# Engineering a nanobody against a MutS_I domain-containing protein

The target was a MutS_I domain-containing protein from Desulfonema magnum, possibly a single domain of it: MLLTVPPFPVKLVTRYNELKQEAPDCVLLMQVGAFMQVMNDDARAVSEITGLKLQMFGDADDPVVLGGFPKSGMDKYVGRLVRAGRSVAIAPPG

The starting binder was a nanobody of 123 residues: QVQLQESGGGLVQAGGSLRLTCALSERTDSLYSMGWFRQPPGKEREFVASLRVSDGSTHYTDSVKGRFTISRDNAENTLYLQMNSLKTEDTAVYYCAAYKRTLGTHGILYPYWGQGTQVTVSS

The two are predicted to dock like this:
Amino acid sequence: MLLTVPPFPVKLVTRYNELKQEAPDCVLLMQVGAFMQVMNDDARAVSEITGLKLQMFGDADDPVVLGGFPKSGMDKYVGRLVRAGRSVAIAPPG
Amino acid sequence: QVQLQESGGGLVQAGGSLRLTCALSERTDSLYSMGWFRQPPGKEREFVASLRVSDGSTHYTDSVKGRFTISRDNAENTLYLQMNSLKTEDTAVYYCAAYKRTLGTHGILYPYWGQGTQVTVSS
């Protein structure tokens, strides 16, 4: 199975990274439709704290690490991050 | 900025009780959540208890369930931790924490910390 399939939208990664620059010390949760998404180092942090399963997309040399959960689970995931002492930024659909 | 100041720590014998108090610079009902963390000697700071403002729900780490109670007094801008049946393992610096959603910056939950109060439980 090829590591480059399925592709992940470059616009979403770009938007995430832009928002992250505005809140570099926060775990960033970015809303996409009915889901909250976390990427890269934030995804790893959320996985360590909550057990959220992660996926990898794109080339093996520069993958996007992605985690996601339904917006309806927001209180559960945010509560766990807060209890772990993390700052949390929540970005609405844009 | 939320300012927090803990008090009520001290030396107590195992099996005893203490009540920690956290004075906040603003009303507790303006916050997202409040809580207590502790740092035992030579260890990382760990979660103890929290209270979510919107619904009053509480959470406790397993080792303190049934012994510790978090509560608040909104009129006094105060958070409490009642610690009963204290054990030597409860020895730590206890920190009060408050999470506030910042005005004008939708969705940011930022923790503010007190300076800590020492609790020492002797056998």

The site on the target comprised a strand (Val88 to Ala91), a helix (Asp75 to Arg83), the loop joining them, and a neighbouring patch between Leu19 and Leu28. All structures and effects on binding were computed rather than measured. Each mutant was made from, and compared with, the best design so far, called the reference. Residues are numbered sequentially along each chain, not by an antibody scheme.

1. The first mutant carried p.Tyr99Trp in the binder's CDR3 loop. The contacts of Tyr99 were unknown, because the starting design could not be placed reliably on the target. With this replacement, the binder might well have bound much as before. Its placement remained uncertain, so the comparison revealed little about either ring, and tyrosine stayed.

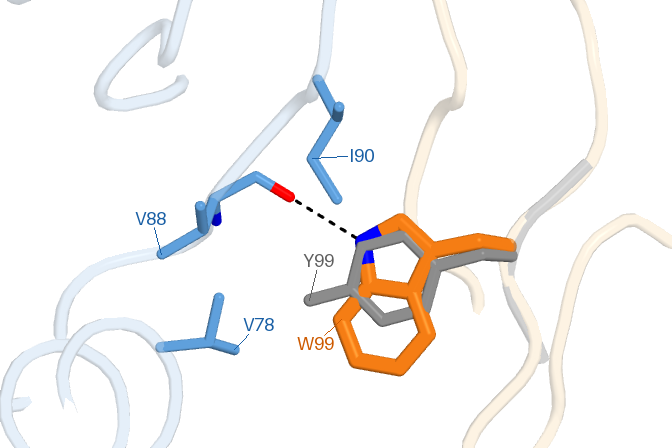
The p.Tyr99Trp replacement, with the old side chain in gray, the new in orange, and target Val78, Val88 and Ile90 in blue. Here and below, any dashes link polar atoms that lie close in one sampled model; some don't hold up in repeat predictions, and the text doesn't count them.

2. The replacement p.Tyr110Arg changed another CDR3 tyrosine with no assignable partners. Given this change, the mutant was expected to surpass the reference in binding, and took its place. The complex now had a defined arrangement, with Arg110 forming a salt bridge to target Asp25. Pairing opposite charges probably helped to locate the loop.

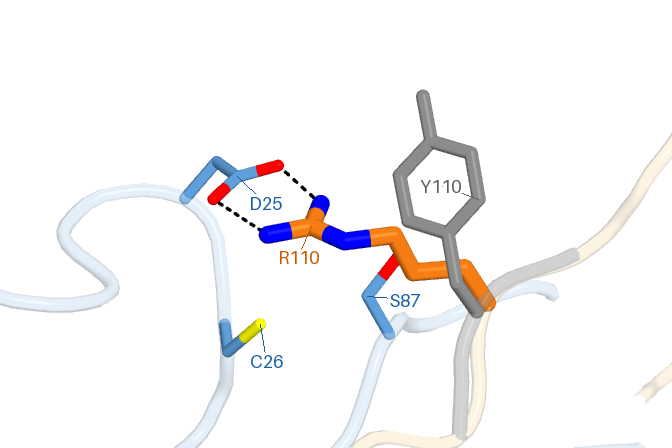
Binder p.Tyr110Arg with target Asp25, Cys26 and Ser87.

3. In the new reference, binder Tyr99 lay against target Val82 and hydrogen-bonded to the backbone of Val82 and Arg86; p.Tyr99Gly removed its side chain. Probably, this left the binder binding far less tightly. No reliable complex emerged, suggesting that the tyrosine had served as an anchor.

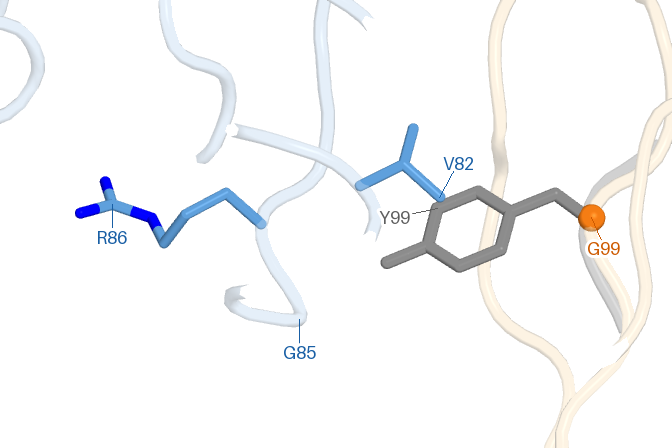
Binder p.Tyr99Gly with target Val82, Gly85 and Arg86.

4. Binder Ile108, which rested on target Ala89, underwent p.Ile108Thr. The prediction was a binder likely on par with the reference. Thr108 touched both Cys26 and Ala89 of the target, so a smaller branched residue apparently sufficed, although isoleucine was retained.

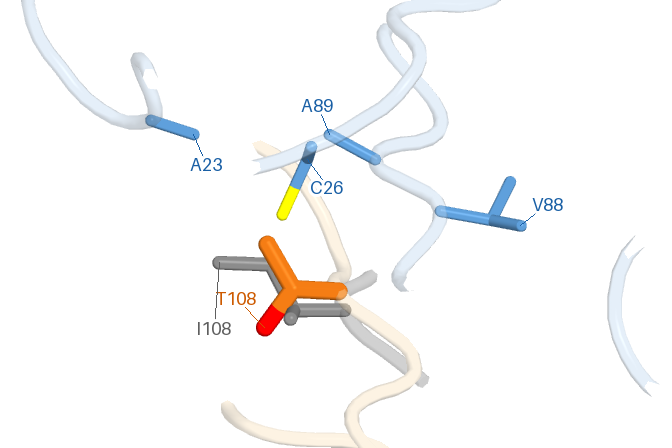
Binder p.Ile108Thr with target Cys26 and Ala89.

5. The replacement p.Leu109Met altered a binder residue whose backbone hydrogen-bonded to that of target Val88. With methionine, the binder was predicted to bind about as avidly as before. Met109 kept the bond and contacted target Val88 and Ile90, while binder His106 reached target Pro92. The added contacts brought no evident benefit, and leucine stayed.

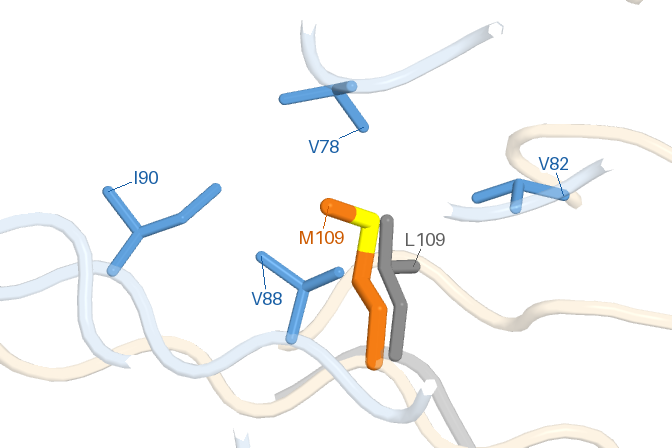
Binder p.Leu109Met with target Val78, Val82, Val88 and Ile90.

6. Next, p.Leu109Phe put an aromatic ring on the same backbone partner of target Val88. Given this replacement, the mutant was expected to fall far short of the reference. It could not be positioned with confidence, perhaps because the rigid ring did not fit where leucine and flexible methionine had.

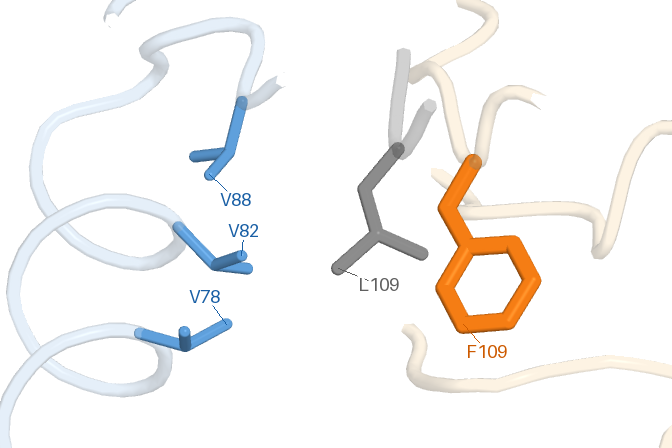
Binder p.Leu109Phe with target Val78, Val82 and Val88.

7. The replacement p.Tyr99Leu exchanged the binder's ring at target Val82 and Arg86 for an aliphatic group. Probably, it left the binder holding the target much less tightly. The mutant had no dependable binding orientation, which suggested that hydrophobicity could not substitute for tyrosine's reach and hydroxyl group.

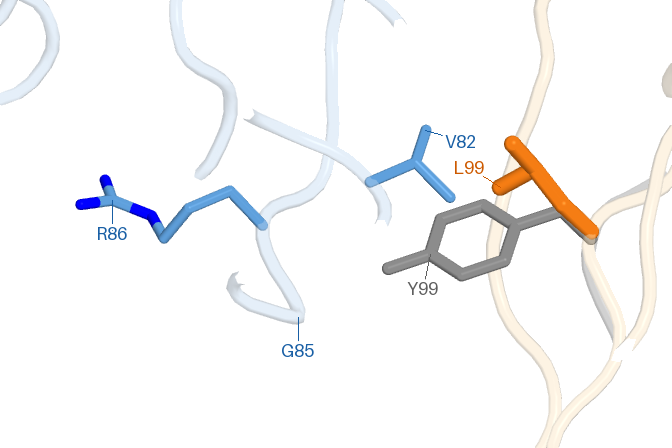
Binder p.Tyr99Leu with target Val82, Gly85 and Arg86.

8. Binder Gly107, which shared a backbone hydrogen bond with target Ile90, underwent p.Gly107Ile. The result was likely a better binder in the model, and became the reference. The bond persisted, while binder Tyr32 gained contact with target Val82, and binder Leu109 with target Val88. Beta-branched residues favor extended backbones, so isoleucine may have steadied the pairing of strands.

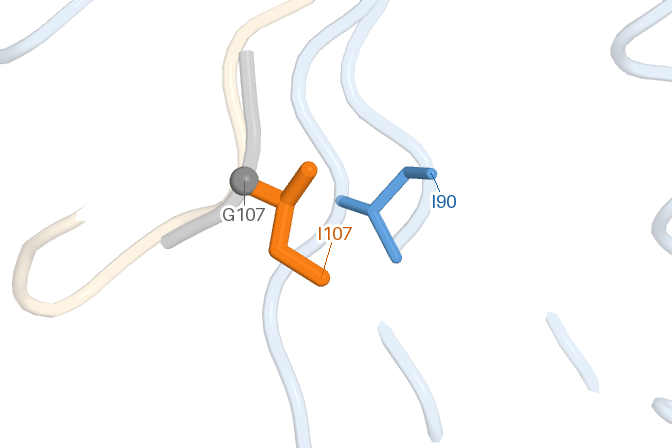
Binder p.Gly107Ile with target Ile90.

9. Binder Leu109 now met target Val88 through both packing and a backbone bond; p.Leu109Ser made it small and polar. With serine, the binder was predicted to bind far less avidly. No trustworthy arrangement was found, plausibly because serine could not cover the target's nonpolar surface.

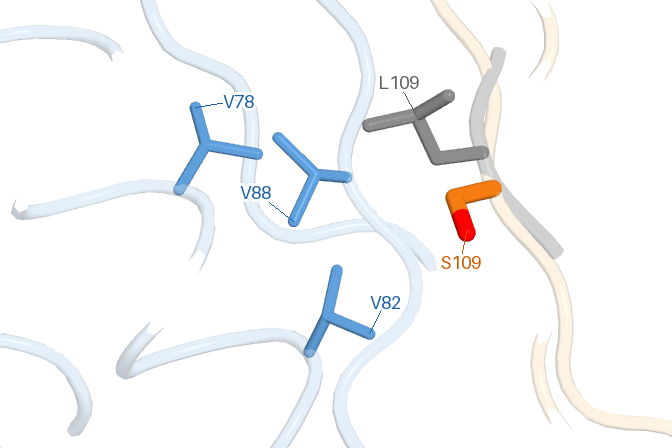
Binder p.Leu109Ser with target Val78, Val82 and Val88.

10. The replacement p.Ile107Trp enlarged the binder residue paired with the backbone of target Ile90. Given tryptophan, the mutant was expected to fall short of the reference. Trp107 kept the bond and leaned on Ile90, and binder His106 met target Glu22, but both contacts gained in mutant 8 disappeared. The bulky ring may have shifted the loop.

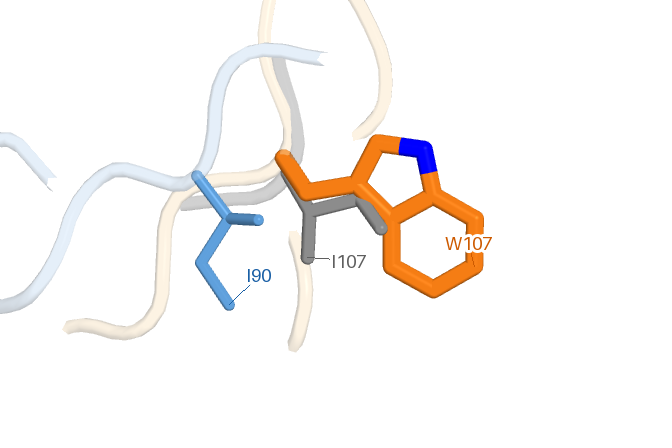
Binder p.Ile107Trp with target Ile90.

11. Binder His106, lying against target Leu19 and Ala91, underwent p.His106Leu. Probably, this left the modelled binder binding far more tightly, and it became the reference. Leu106 touched the same residues, while binder Leu109 lost its packing against target Val88. The contacts alone did not explain the gain, though leucine may have suited these nonpolar partners better than histidine.

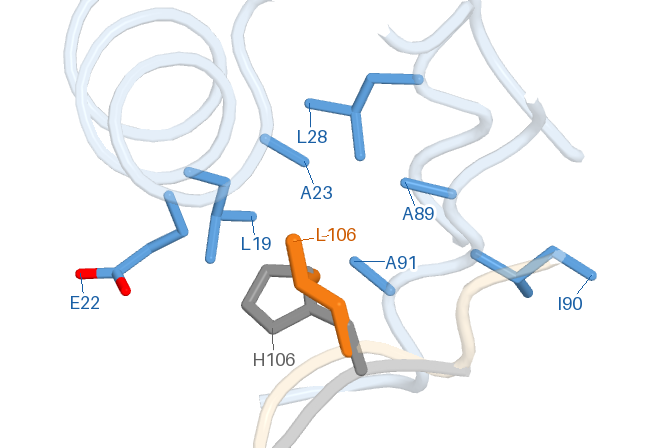
Binder p.His106Leu with target Leu19, Leu28 and Ala91.

12. The pair p.Leu31Ile + p.Ser33Ala altered the binder's CDR1, where Leu31 had no lasting contact and Ser33 only grazed target Val82. The prediction was a likely better binder, which became the reference. Neither new residue consistently touched the target, but binder Tyr99 gained packing and a hydrogen bond at the backbone of target Gly85, and binder Leu109 again pressed on target Val88. The benefit seemed indirect and could not be assigned to either replacement.

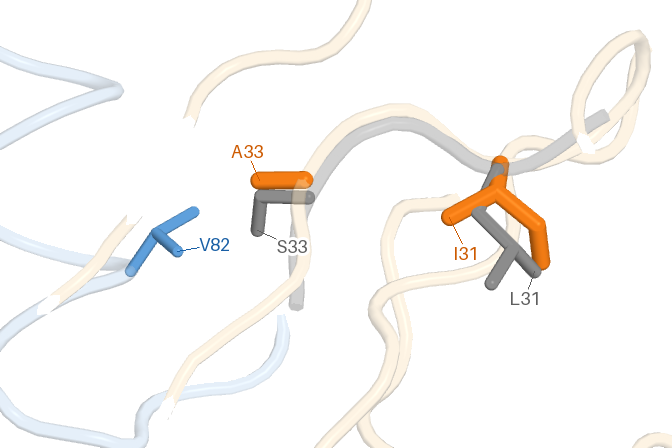
Binder p.Leu31Ile + p.Ser33Ala with target Val82.

13. The pair p.Leu109Asn + p.Pro111Ile changed binder residues resting on target Val88 and Ser87, respectively. With both, the binder might well have bound far less avidly, by the model's estimate. Asn109 kept only the backbone bond, while Ile111 spread over target Gly85 to Ser87. Binder Tyr32 left the target helix, and binder Arg52 lost its salt bridge to target Asp75. New loop contacts apparently failed to offset these losses, although the two replacements were not tested separately.

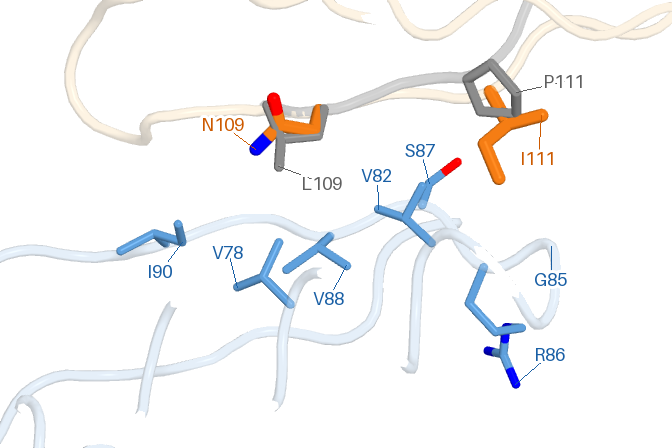
Binder p.Leu109Asn + p.Pro111Ile with target Gly85 to Val88.

14. The reversion p.Ile107Gly removed the side chain from the binder's backbone partner of target Ile90. Given glycine, the mutant was expected to bind less well than the reference. The bond survived, but binder Tyr32 lost target Val82, and binder Tyr99 lost target Gly85. This supported the inference that a side chain here steadied the wider interface.

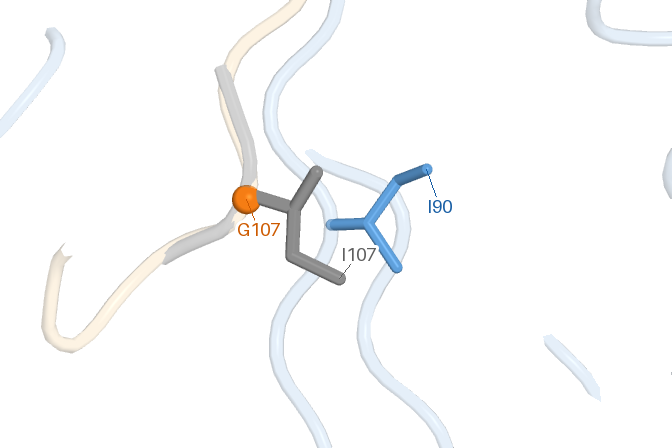
Binder p.Ile107Gly with target Ile90.

15. The pair p.Tyr99Glu + p.Leu109Ile replaced the binder's tyrosine at target Val82, Gly85 and Arg86, and its leucine at target Val88. Probably, this left the binder binding far less tightly. Glu99 merely brushed Val82, and Ile109 kept only its backbone bond. Binder Pro111 gained contacts, but binder Tyr32 lost the helix and binder Phe37 lost target Gly85. Either replacement could have been responsible.

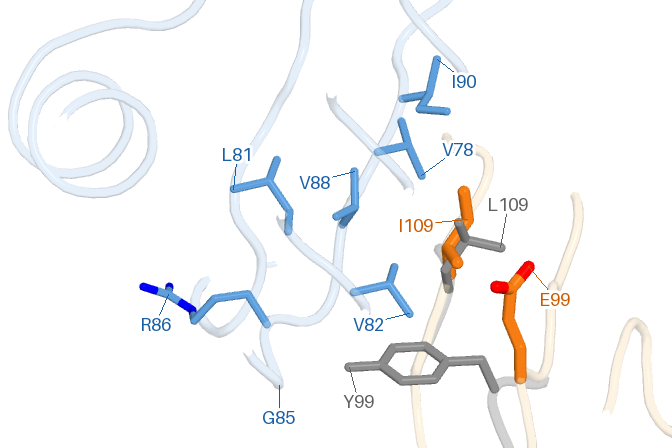
Binder p.Tyr99Glu + p.Leu109Ile with target Val82, Gly85, Arg86 and Val88.

16. The replacement p.Leu109Gln introduced an amide where the binder's leucine lay on target Val88. The prediction was a binder likely much poorer than the reference. The backbone bond remained and binder Leu106 gained contacts, but the packing on Val88 vanished, as did the helix contacts of binder Tyr32 and Arg52. As with serine, polarity seemed ill suited to this surface.

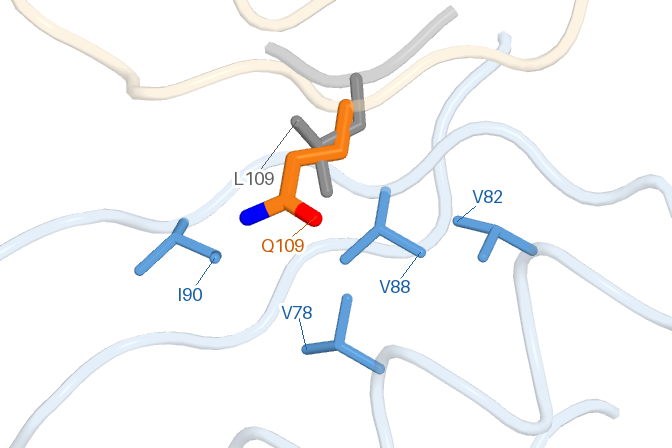
Binder p.Leu109Gln with target Val78, Val82, Val88 and Ile90.

17. Binder Leu106, which in this reference touched only target Ala91, underwent p.Leu106Pro. With proline, the binder was predicted to bind much as before. Pro106 contacted target Glu22 and Ala89 to Ala91, suggesting that another nonpolar shape could serve, but leucine was kept.

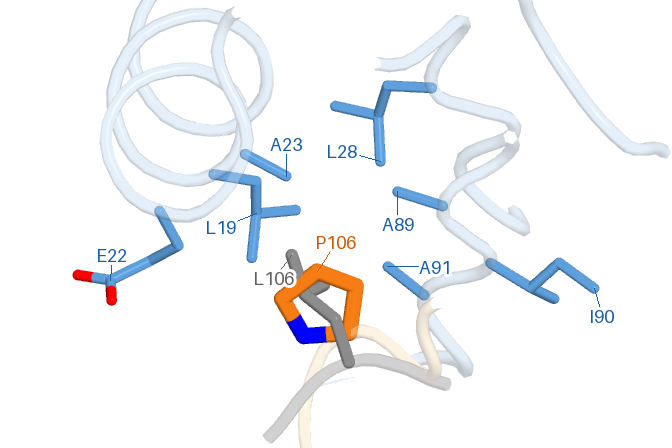
Binder p.Leu106Pro with target Glu22, Ala89, Ile90 and Ala91.

18. The replacement p.Tyr99Val shortened the binder side chain that bonded to target Val82, Gly85 and Arg86. Given valine, the mutant was expected to fall far below the reference in binding. Val99 scarcely reached Val82, and binder Tyr32 and Phe37 lost contacts. Valine presumably lacked both the length and the hydrogen-bond donor to hold the target loop.

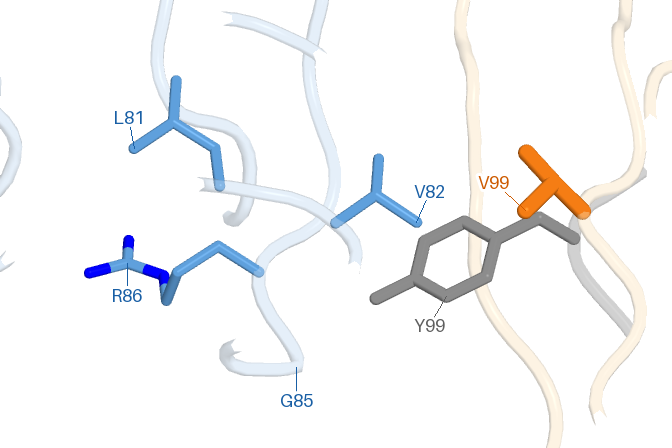
Binder p.Tyr99Val with target Val82, Gly85 and Arg86.

19. The replacement p.Ile107Leu moved the branch point of the binder residue paired with target Ile90. Probably, it left the modelled binder binding just as tightly, and the reference stood. Leu107 kept the backbone bond and also lay against Ile90, so moderate aliphatic bulk seemed to matter more than beta-branching.

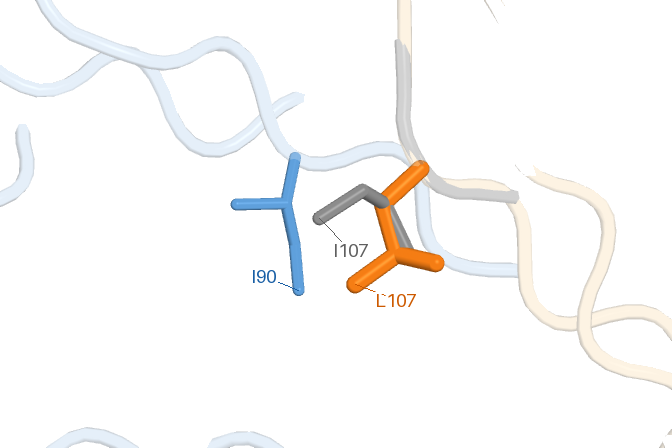
Binder p.Ile107Leu with target Ile90.

The best design was mutant 12, carrying p.Leu31Ile + p.Ser33Ala + p.His106Leu + p.Gly107Ile + p.Tyr110Arg. It had a confidently modelled interface and was predicted to bind far better than the starting nanobody.

Its sequence was: QVQLQESGGGLVQAGGSLRLTCALSERTDSIYAMGWFRQPPGKEREFVASLRVSDGSTHYTDSVKGRFTISRDNAENTLYLQMNSLKTEDTAVYYCAAYKRTLGTLIILRPYWGQGTQVTVSS

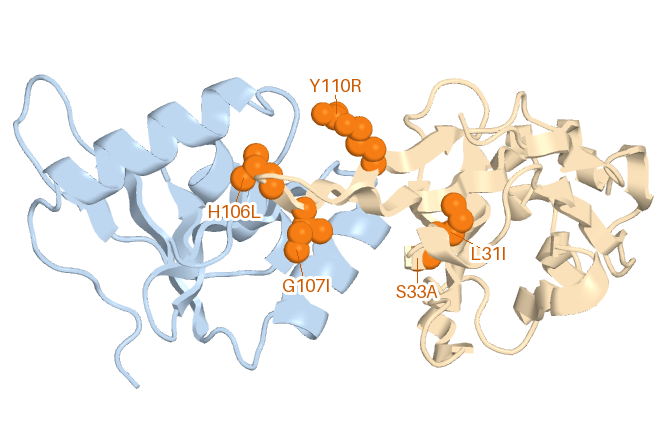
The final complex, with the target in pale blue, the binder in pale orange, and side chains that differ from the start as orange spheres.

The predictions favored a binder whose CDR3 paired with the target strand, through backbone bonds from positions 107 and 109 to target Ile90 and Val88. Position 109 suited leucine or methionine, and position 107 isoleucine or leucine. Position 106 suited nonpolar leucine or proline, while position 108 accepted isoleucine or threonine. Binder Arg110 supplied a positive charge opposite target Asp25, and binder Tyr99 held the backbone where the target helix ended. The CDR1 pair Ile31 and Ala33 appeared to help indirectly. Binder Tyr32, Phe37, Phe47, Arg52 and His59 engaged the helix, although none was varied.

The predictions disfavored glycine or aliphatic residues at binder position 99, polar residues or phenylalanine at 109, and glycine or tryptophan at 107. Above all, they favored side chains that fitted along the target strand while preserving the contacts with its helix.